# Stepwise changes to a nanobody against L-2-amino-thiazoline-4-carboxylic acid hydrolase

The target is L-2-amino-thiazoline-4-carboxylic acid hydrolase from a Gammaproteobacteria bacterium: MKDDALRTELEGANANRAVLYYLIFVEVRNALGEDRAIEIMKRAIYQRGSETSLPIKQFSPNRIRELGEYHVKHSAGGGKLFNPEIQRLDDSAFEVLNTTCPLKQAWIDYGLTDAEVALMCDIGSAIDYGKFEGAGFTFEVDTWKPGKRGCCTLKAYAATRSEDAH

The starting nanobody, numbered sequentially along its chain, is: QVQLQESGGGLVQPGGSLRLSCIASGRTDSIVIMGWFRQVPGKERTFVSGIGMLSGETYYVNSVKGRFTISRDRAKNTVYLQMNSLKPEDTAVYYCAAILPFSRLTYWGQGTQVTVSS

Co-folded model of the target and the binder:
């Protein structure tokens, strides 16, 4: 009962954040155009992600298996908000599918089109770039698009090829 | 672009307290999070605590929760780690760390020794 109420509050907080992201994006887009609005939103969201990077820095640049185990263990709401599903976890790569996403669901519930939801997922993914790149990892995301199962797939790798692999 | 200077380490008996300080200089207005790592010789550096410089959100490894408190003074570009109820297993070199946005670089201090021994 206490855990259910807390999870409901966490879902509500994430939904509110998602709707505010969209409404702010729309106002910036109306004032400055879409490309500029995307840039502004991504920079702000990236900076927020960077504020969460320090705990995972301990695994940088190549302790990828430990990074992935840590990430899944610390997934929001005891893993119930994003329900992460590991796609790959080895010494070189960590790939995880968020099978649910409270932000995506909030945008859908707010009435956004598939194209708008996909755009908002792309913008929102900047938070993960900030987190993982801030900690020194190579990172990419396969964001949600119509037809994709679940939501975004996060992909983290050891730091890139400025050095020979030995 | 950022320099970090730790202070406050020393020798203390089990159950004692120490307060570490880390002063940042340089491009300090860009720092998004600061915190503390510790390292025992022959082992990997491990996360202890962190604090968001804008948000004030705090992060702790489980082994120090309830015993250590991180805080910040944004005006002085300083973070503090109050370490209470110290145990022999807290013995390590403590490093200050800082993260700037849009960078893979972590900035580190030179470290300060904390020794908990009877």
């Amino acid at each position: 009962m206490k855990d259910d109420a807390l999870r409901t509050e966490l879902e509500g907080a994430n939904a509110n954040r998602a709707v505010l992201y969209y409404l702010i994006f729309v106002e910036v887009r109306n004032a400055l155009g879409e490309d500029r609005a995307i840039e502004i939103m991504k920079r702000a969201i990236y900076q927020r992600g960077s504020e969460t990077s320090l705990p995972i820095k301990q695994f940088s640049p190549n302790r990828i298996r430990e990074l992935g185990e840590y990430h899944v263990k610390h997934s929001a709401g005891g893993g119930k908000l994003f329900n992460p599903e590991i796609q790959r976890l080895d010494d070189s790569a960590f790939e995880v599918l968020n099978t649910t996403c409270p932000l995506k669901q909030a945008w859908i519930d707010y009435g956004l089109t598939d194209a708008e939801v996909a755009l908002m997922c792309d913008i929102g993914s900047a938070i993960d770039y900030g987190k993982f790149e801030g900690a020194g990892f190579t990172f990419e995301v396969d964001t949600w698009k119509p037809g994709k199962r679940g939501c975004c797939t996060l992909k983290a790798y050891a730091a890139t090829r400025s050095e020979d692999a030995h | 672009q950022v320099q970090l200077q730790e202070s406050g380490g020393g020798l203390v008996q089990p159950g004692g307290s120490l307060r570490l300080s880390c002063i940042a200089s340089g491009r300090t207005d860009s720092i998004v999070i600061m915190g503390w790592f510790r390292q025992v010789p022959g082992k990997e550096r491990t996360f202890v605590s962190g604090i968001g410089m804008l948000s004030g959100e705090t992060y702790y490894v489980n082994s120090v929760k309830g015993r250590f408190t991180i805080s910040r003074d944004r005006a002085k570009n300083t973070v503090y780690l109050q370490m209470n109820s110290l145990k022999p297993e807290d013995t390590a070199v403590y490093y200050c760390a800082a993260i700037l946005p849009f960078s893979r670089l972590t900035y580190w201090g030179q470290g300060t020794q904390v020794t908990v021994s009877s």

Every structure and every effect on binding described here is a computed prediction rather than a measurement.

## Step 1: L54S + F102D

If L54S + F102D is made, binding is predicted to be far poorer than for the starting design. The binder's L54, in CDR2, only grazes target Q47 and E51, while F102 in CDR3 lies against R43 and Y46 on a target helix. The variant cannot be placed reliably, so its contacts are unknown. Trading a packed aromatic ring for a short carboxylate is a plausible cost, but the two changes are not separated.

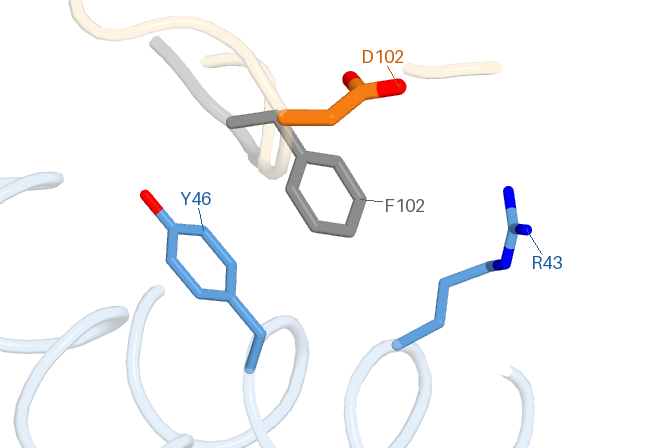
F102D beside target R43 and Y46, with the old side chain in gray, the new one in orange and target residues in blue. Each close-up shows one of several predicted models, with close polar atoms joined by dashes; some don't hold up in repeat predictions, and the text doesn't count them.

## Step 2: E57D + I99V

Modelled with the target, E57D + I99V seems no different as a binder, so the starting design remains the current lead. In CDR2, the shorter D57 keeps the salt bridge to target R48 and no longer sits close to the like-charged target E51. In CDR3, I99 packs against target L54 and G134, which valine hardly reaches. A small electrostatic gain may offset a small packing loss, or neither may matter much.

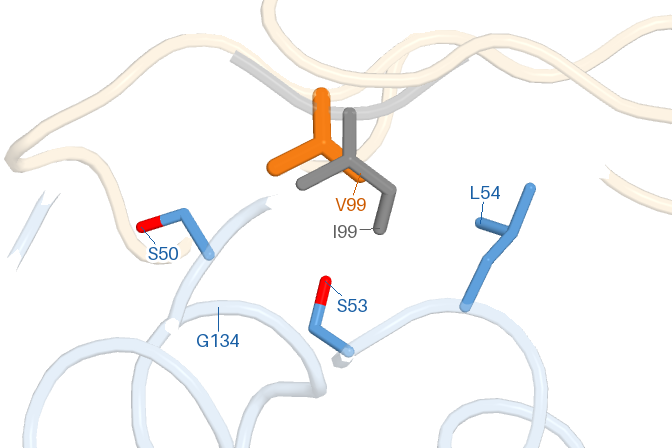
I99V with target S50, S53, L54 and G134.

## Step 3: P101Q

P101Q registers as probably neutral for predicted affinity and is not kept. The CDR3 proline brushes target Y46, Q47 and S50. Glutamine packs against Q47 and hydrogen-bonds to it, but the binder's V32 loses its own contact with that residue. This looks like an exchange of partners with no net benefit.

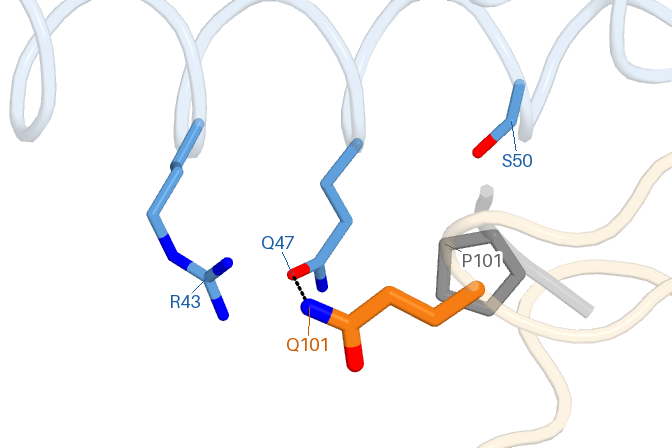
P101Q with target R43, Q47 and S50.

## Step 4: R104H + T106E

Predicted affinity for R104H + T106E declines from the current lead. In CDR3, R104 skims the target around E133 and F137, while T106 both packs against target K57 and hydrogen-bonds to it. A glutamate near that lysine might look attractive, but the variant has no dependable modelled position, and the loss cannot be assigned to either change.

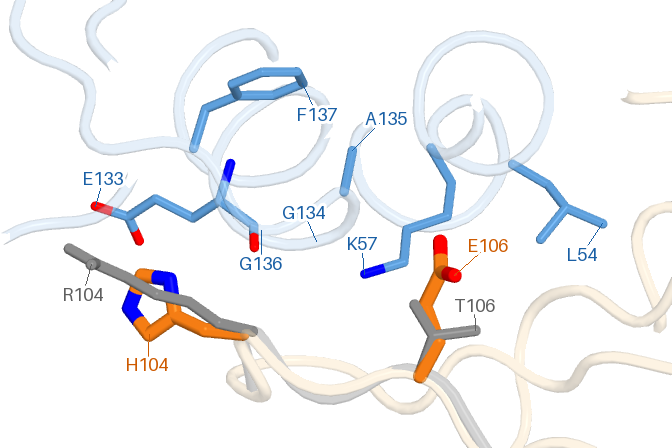
R104H + T106E laid onto the earlier design's pose, with target L54, K57, E133 and F137 among the residues drawn.

## Step 5: T106W

If T106W is made, binding is expected to be poorer. Tryptophan removes the small hydroxyl side chain that engages target K57 and puts a large ring system in its place. The resulting complex is too uncertain to read, but together with step 4 it suggests that this site suits a compact hydrogen-bonding residue.

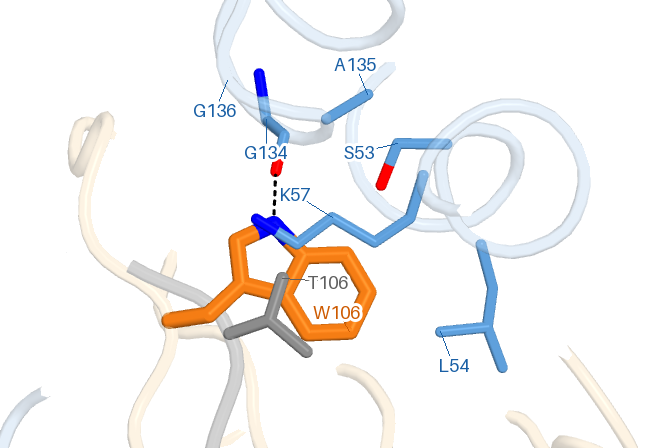
T106W with target S53, L54, K57 and G134 to G136.

## Step 6: M34L

The M34L variant appears, in the model, to be a weaker binder. M34 in CDR1 has only glancing contact with target L54, and the leucine variant settles into no trustworthy pose, so contacts do not explain the loss. This position usually faces a nanobody's core, where a branched side chain might disturb the support for the loops.

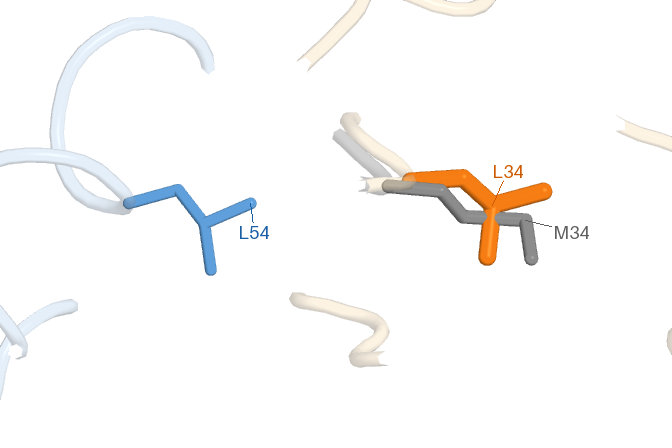
M34L with target L54.

## Step 7: L105E

L105E signals a possible gain in computed affinity and becomes the current lead. Neither leucine nor glutamate at this CDR3 position makes lasting contact with the target. Elsewhere, the binder's P101 now rests on target Q47, and its W108 loses contact with target K57. Any benefit is presumably indirect, perhaps through the way the loop sits when it carries a more polar residue.

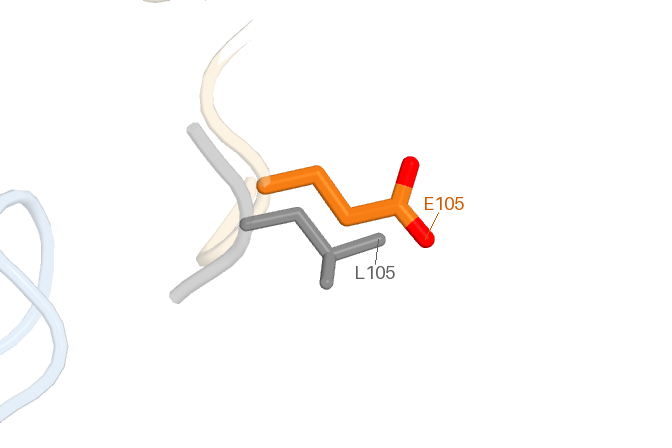
L105E, with no target residue near enough to be drawn.

## Step 8: I33A

For I33A, predicted affinity improves greatly over the current lead, and the change is carried forward. Alanine at this CDR1 position packs against target E51 and L54, just as isoleucine does. The difference lies in CDR2, where the binder's M53 gains a backbone hydrogen bond to target E51. The likely reading is that less bulk at position 33 lets the neighbouring loop settle around that glutamate.

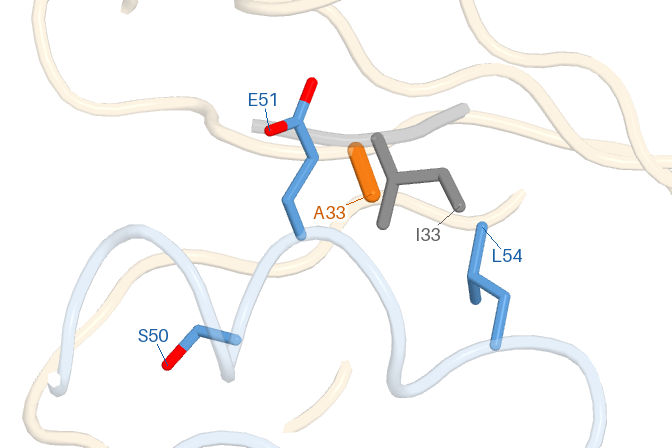
I33A with target S50, E51 and L54.

## Step 9: Y59N

If Y59N is made, predicted binding is comparable, and the current lead stays as it is. Tyrosine and asparagine at this CDR2 position both lie against target P55, so the contact apparently does not need an aromatic ring.

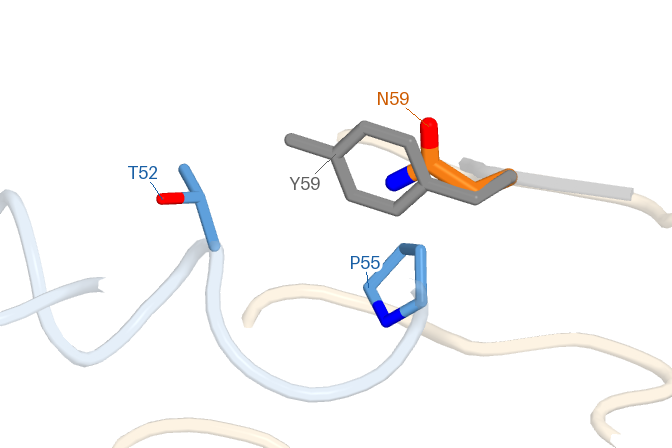
Y59N with target T52 and P55.

## Step 10: S55R

In the modelled complex, S55R looks like a far weaker binder. S55 in CDR2 holds target E51 through both backbone and side-chain hydrogen bonds. Arginine loses these and brings a positive charge close to target R48, and the backbone bonds from the binder's M53 and L54 to E51 go too. Bulk and repulsion together probably lift this whole turn off the glutamate.

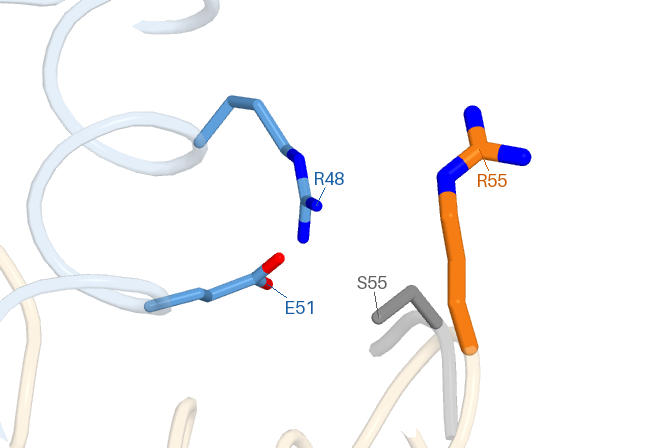
S55R with target R48 and E51.

## Step 11: A33I + P101Q

A33I + P101Q points to a large loss of predicted affinity. The restored isoleucine touches target L54 but no longer packs against E51, and the binder's M53 and L54 lose their backbone bonds to that glutamate. Q101 only skims target Q47, where proline sits snugly, and the binder's V32 also comes away from Q47. Since P101Q alone is neutral in step 3 and A33I reverses step 8, the isoleucine is the likelier cause.

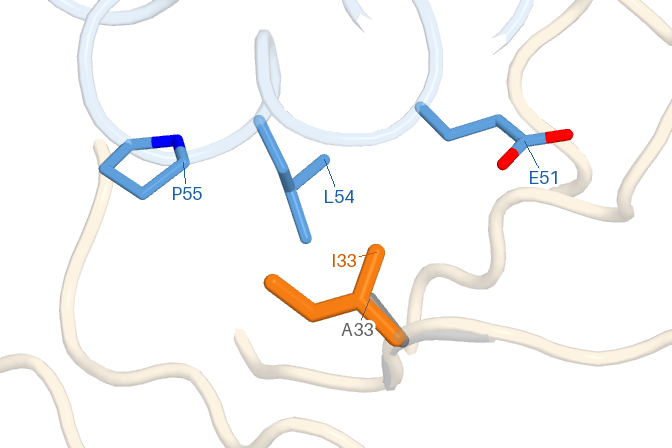
A33I, with the old binder laid onto the new pose, beside target E51, L54 and P55.

## Step 12: Y59N + P101K

Computed affinity for Y59N + P101K improves on the current lead, and both changes are kept. N59 preserves the contact with target P55, and K101 takes over proline's packing against target Q47. That glutamine also gains the binder's F102 as a partner while losing V32. Y59N alone is neutral on the same background, which implicates the lysine, by itself or in combination. No salt bridge appears for it, so it may help by letting CDR3 reseat on the helix.

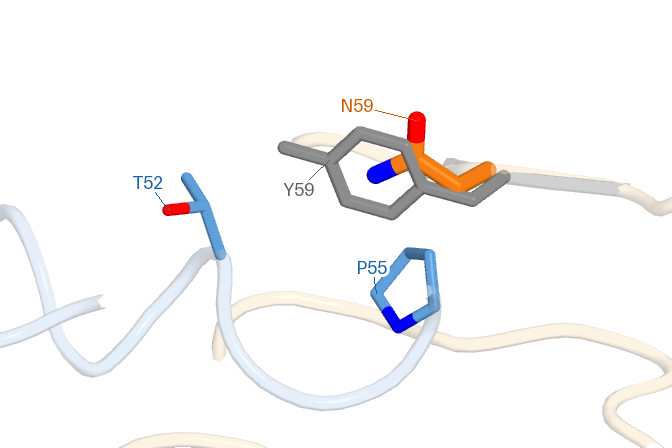
Y59N with target T52 and P55.

## Step 13: S103D

If S103D is made, binding is expected to stay about the same, and the change is not adopted. The CDR3 serine just grazes target E133 and G134, and aspartate grazes only G134. The position seems peripheral enough to tolerate a negative charge despite the nearby glutamate.

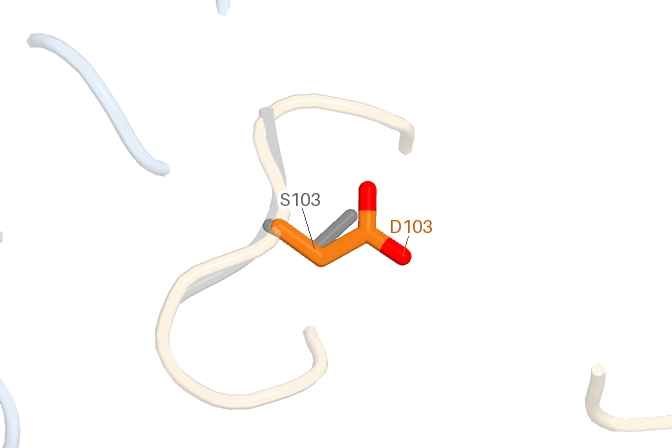
S103D, with no target residue within drawing distance.

## Step 14: R104Y

The R104Y variant is modelled as a far weaker binder. In the current lead, R104 lies along target E133 and forms a salt bridge with it. Tyrosine cannot supply the charge and makes only marginal contact with target Y46, E133 and G134. The binder's F102 also gives up target Q47 to V32, and W108, which is against target K57 again in the current lead, slips off it. The arginine probably helps anchor CDR3.

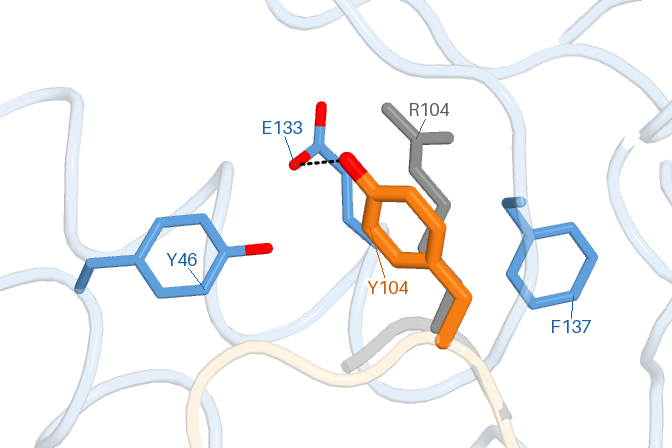
R104Y with target Y46, E133 and F137.

## Step 15: G50Y

G50Y reads as likely to leave computed affinity unchanged and is not retained. The CDR2 glycine scarcely meets target L54, whereas tyrosine packs against both L54 and P55. In return, the binder's A33 loses target L54 and its N59 loses P55. The ring fits, but seems merely to take over surface that its neighbours already cover.

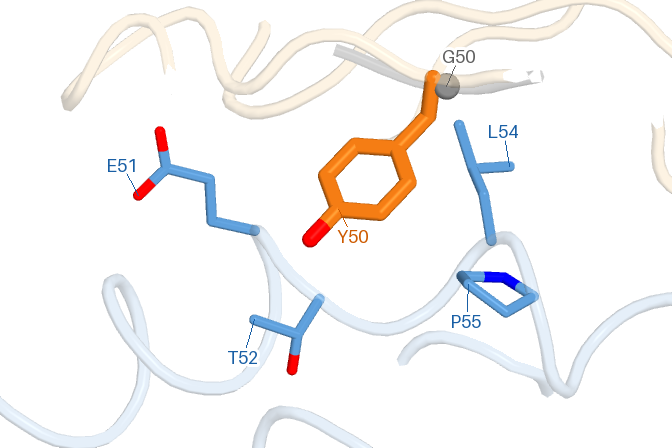
G50Y with target E51, T52, L54 and P55.

## Step 16: L54R + F102Y

With L54R + F102Y, predicted affinity falls far below the current lead. Y102 keeps the ring's contacts with target R43, Y46 and Q47 and adds a hydrogen bond to the R43 backbone, while the binder's V32 regains Q47. In CDR2, however, R54 loses leucine's backbone bond to target E51, and the binder's M53 and S55 lose their bonds to it as well. The resemblance to step 10 makes the arginine the main suspect, although neither change is tested alone.

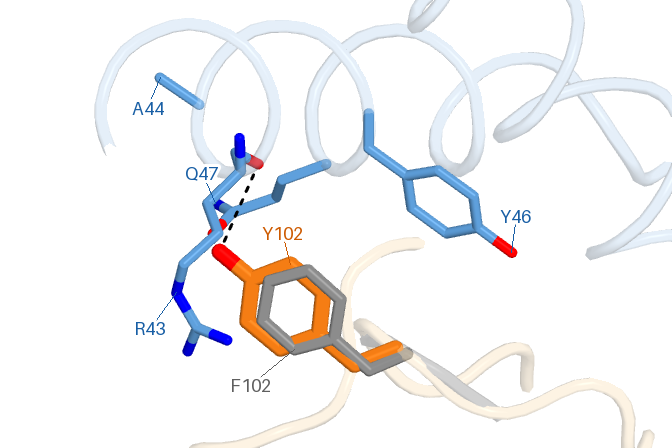
F102Y with target R43, A44, Y46 and Q47.

## Step 17: A33V

If A33V is made, binding is predicted to be better, and this variant becomes the current lead. Valine packs against target E51 and L54 as alanine does, and the CDR2 hydrogen bonds to E51 survive. The binder's N59 loses target P55 and its I99 loses target S53, so the contacts alone do not explain the gain. Valine plausibly fills the space more fully than alanine without the crowding inferred for isoleucine.

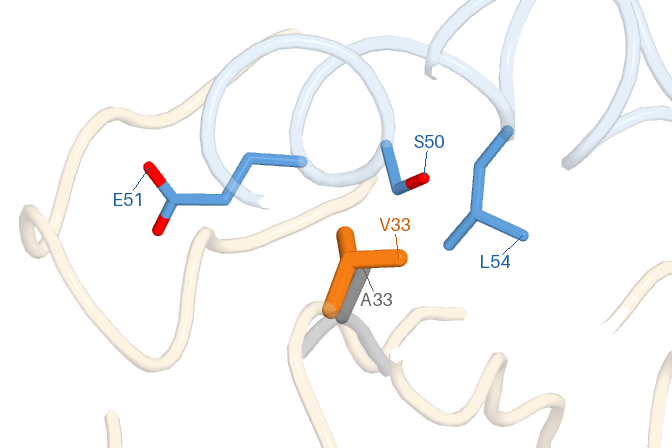
A33V with target S50, E51 and L54.

## The final design: I33V + Y59N + P101K + L105E

The best design overall is the one from step 17: QVQLQESGGGLVQPGGSLRLSCIASGRTDSIVVMGWFRQVPGKERTFVSGIGMLSGETNYVNSVKGRFTISRDRAKNTVYLQMNSLKPEDTAVYYCAAILKFSRETYWGQGTQVTVSS

It is predicted to bind far better than the starting nanobody, and its interface is modelled with confidence.

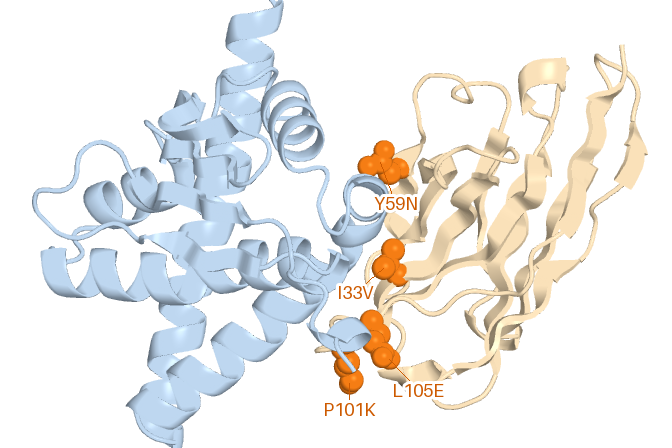
The whole final complex, with the target in pale blue, the binder in pale orange and side chains that differ from the start as orange spheres.

## What this target wants from a binder

The predictions favor a CDR2 turn that closes around target E51, with backbone hydrogen bonds from binder positions 53 to 55 and a further bond from the S55 hydroxyl. Beside it, position 33 does best with a small hydrophobic side chain, valine ahead of alanine. An acidic residue at 57 pairs with target R48.

In CDR3, the models favor an aromatic ring at 102 against target R43, Y46 and Q47, probably lysine at 101 on Q47, arginine at 104 for target E133, and threonine at 106 for target K57. Glutamate is preferred to leucine at 105, despite making no steady contact. The binder's I99 and framework F37 and F47 provide hydrophobic cover around target L54, although the framework residues are never varied.

Binder positions 50, 59 and 103 tolerate the substitutions tried, and a new contact offers little when it displaces an existing one. The predictions argue against isoleucine at 33, leucine at 34, arginine at 55 and probably 54, and loss of the arginine at 104. They also disfavor tryptophan at 106 and, less certainly, an acidic side chain at 102 or 106.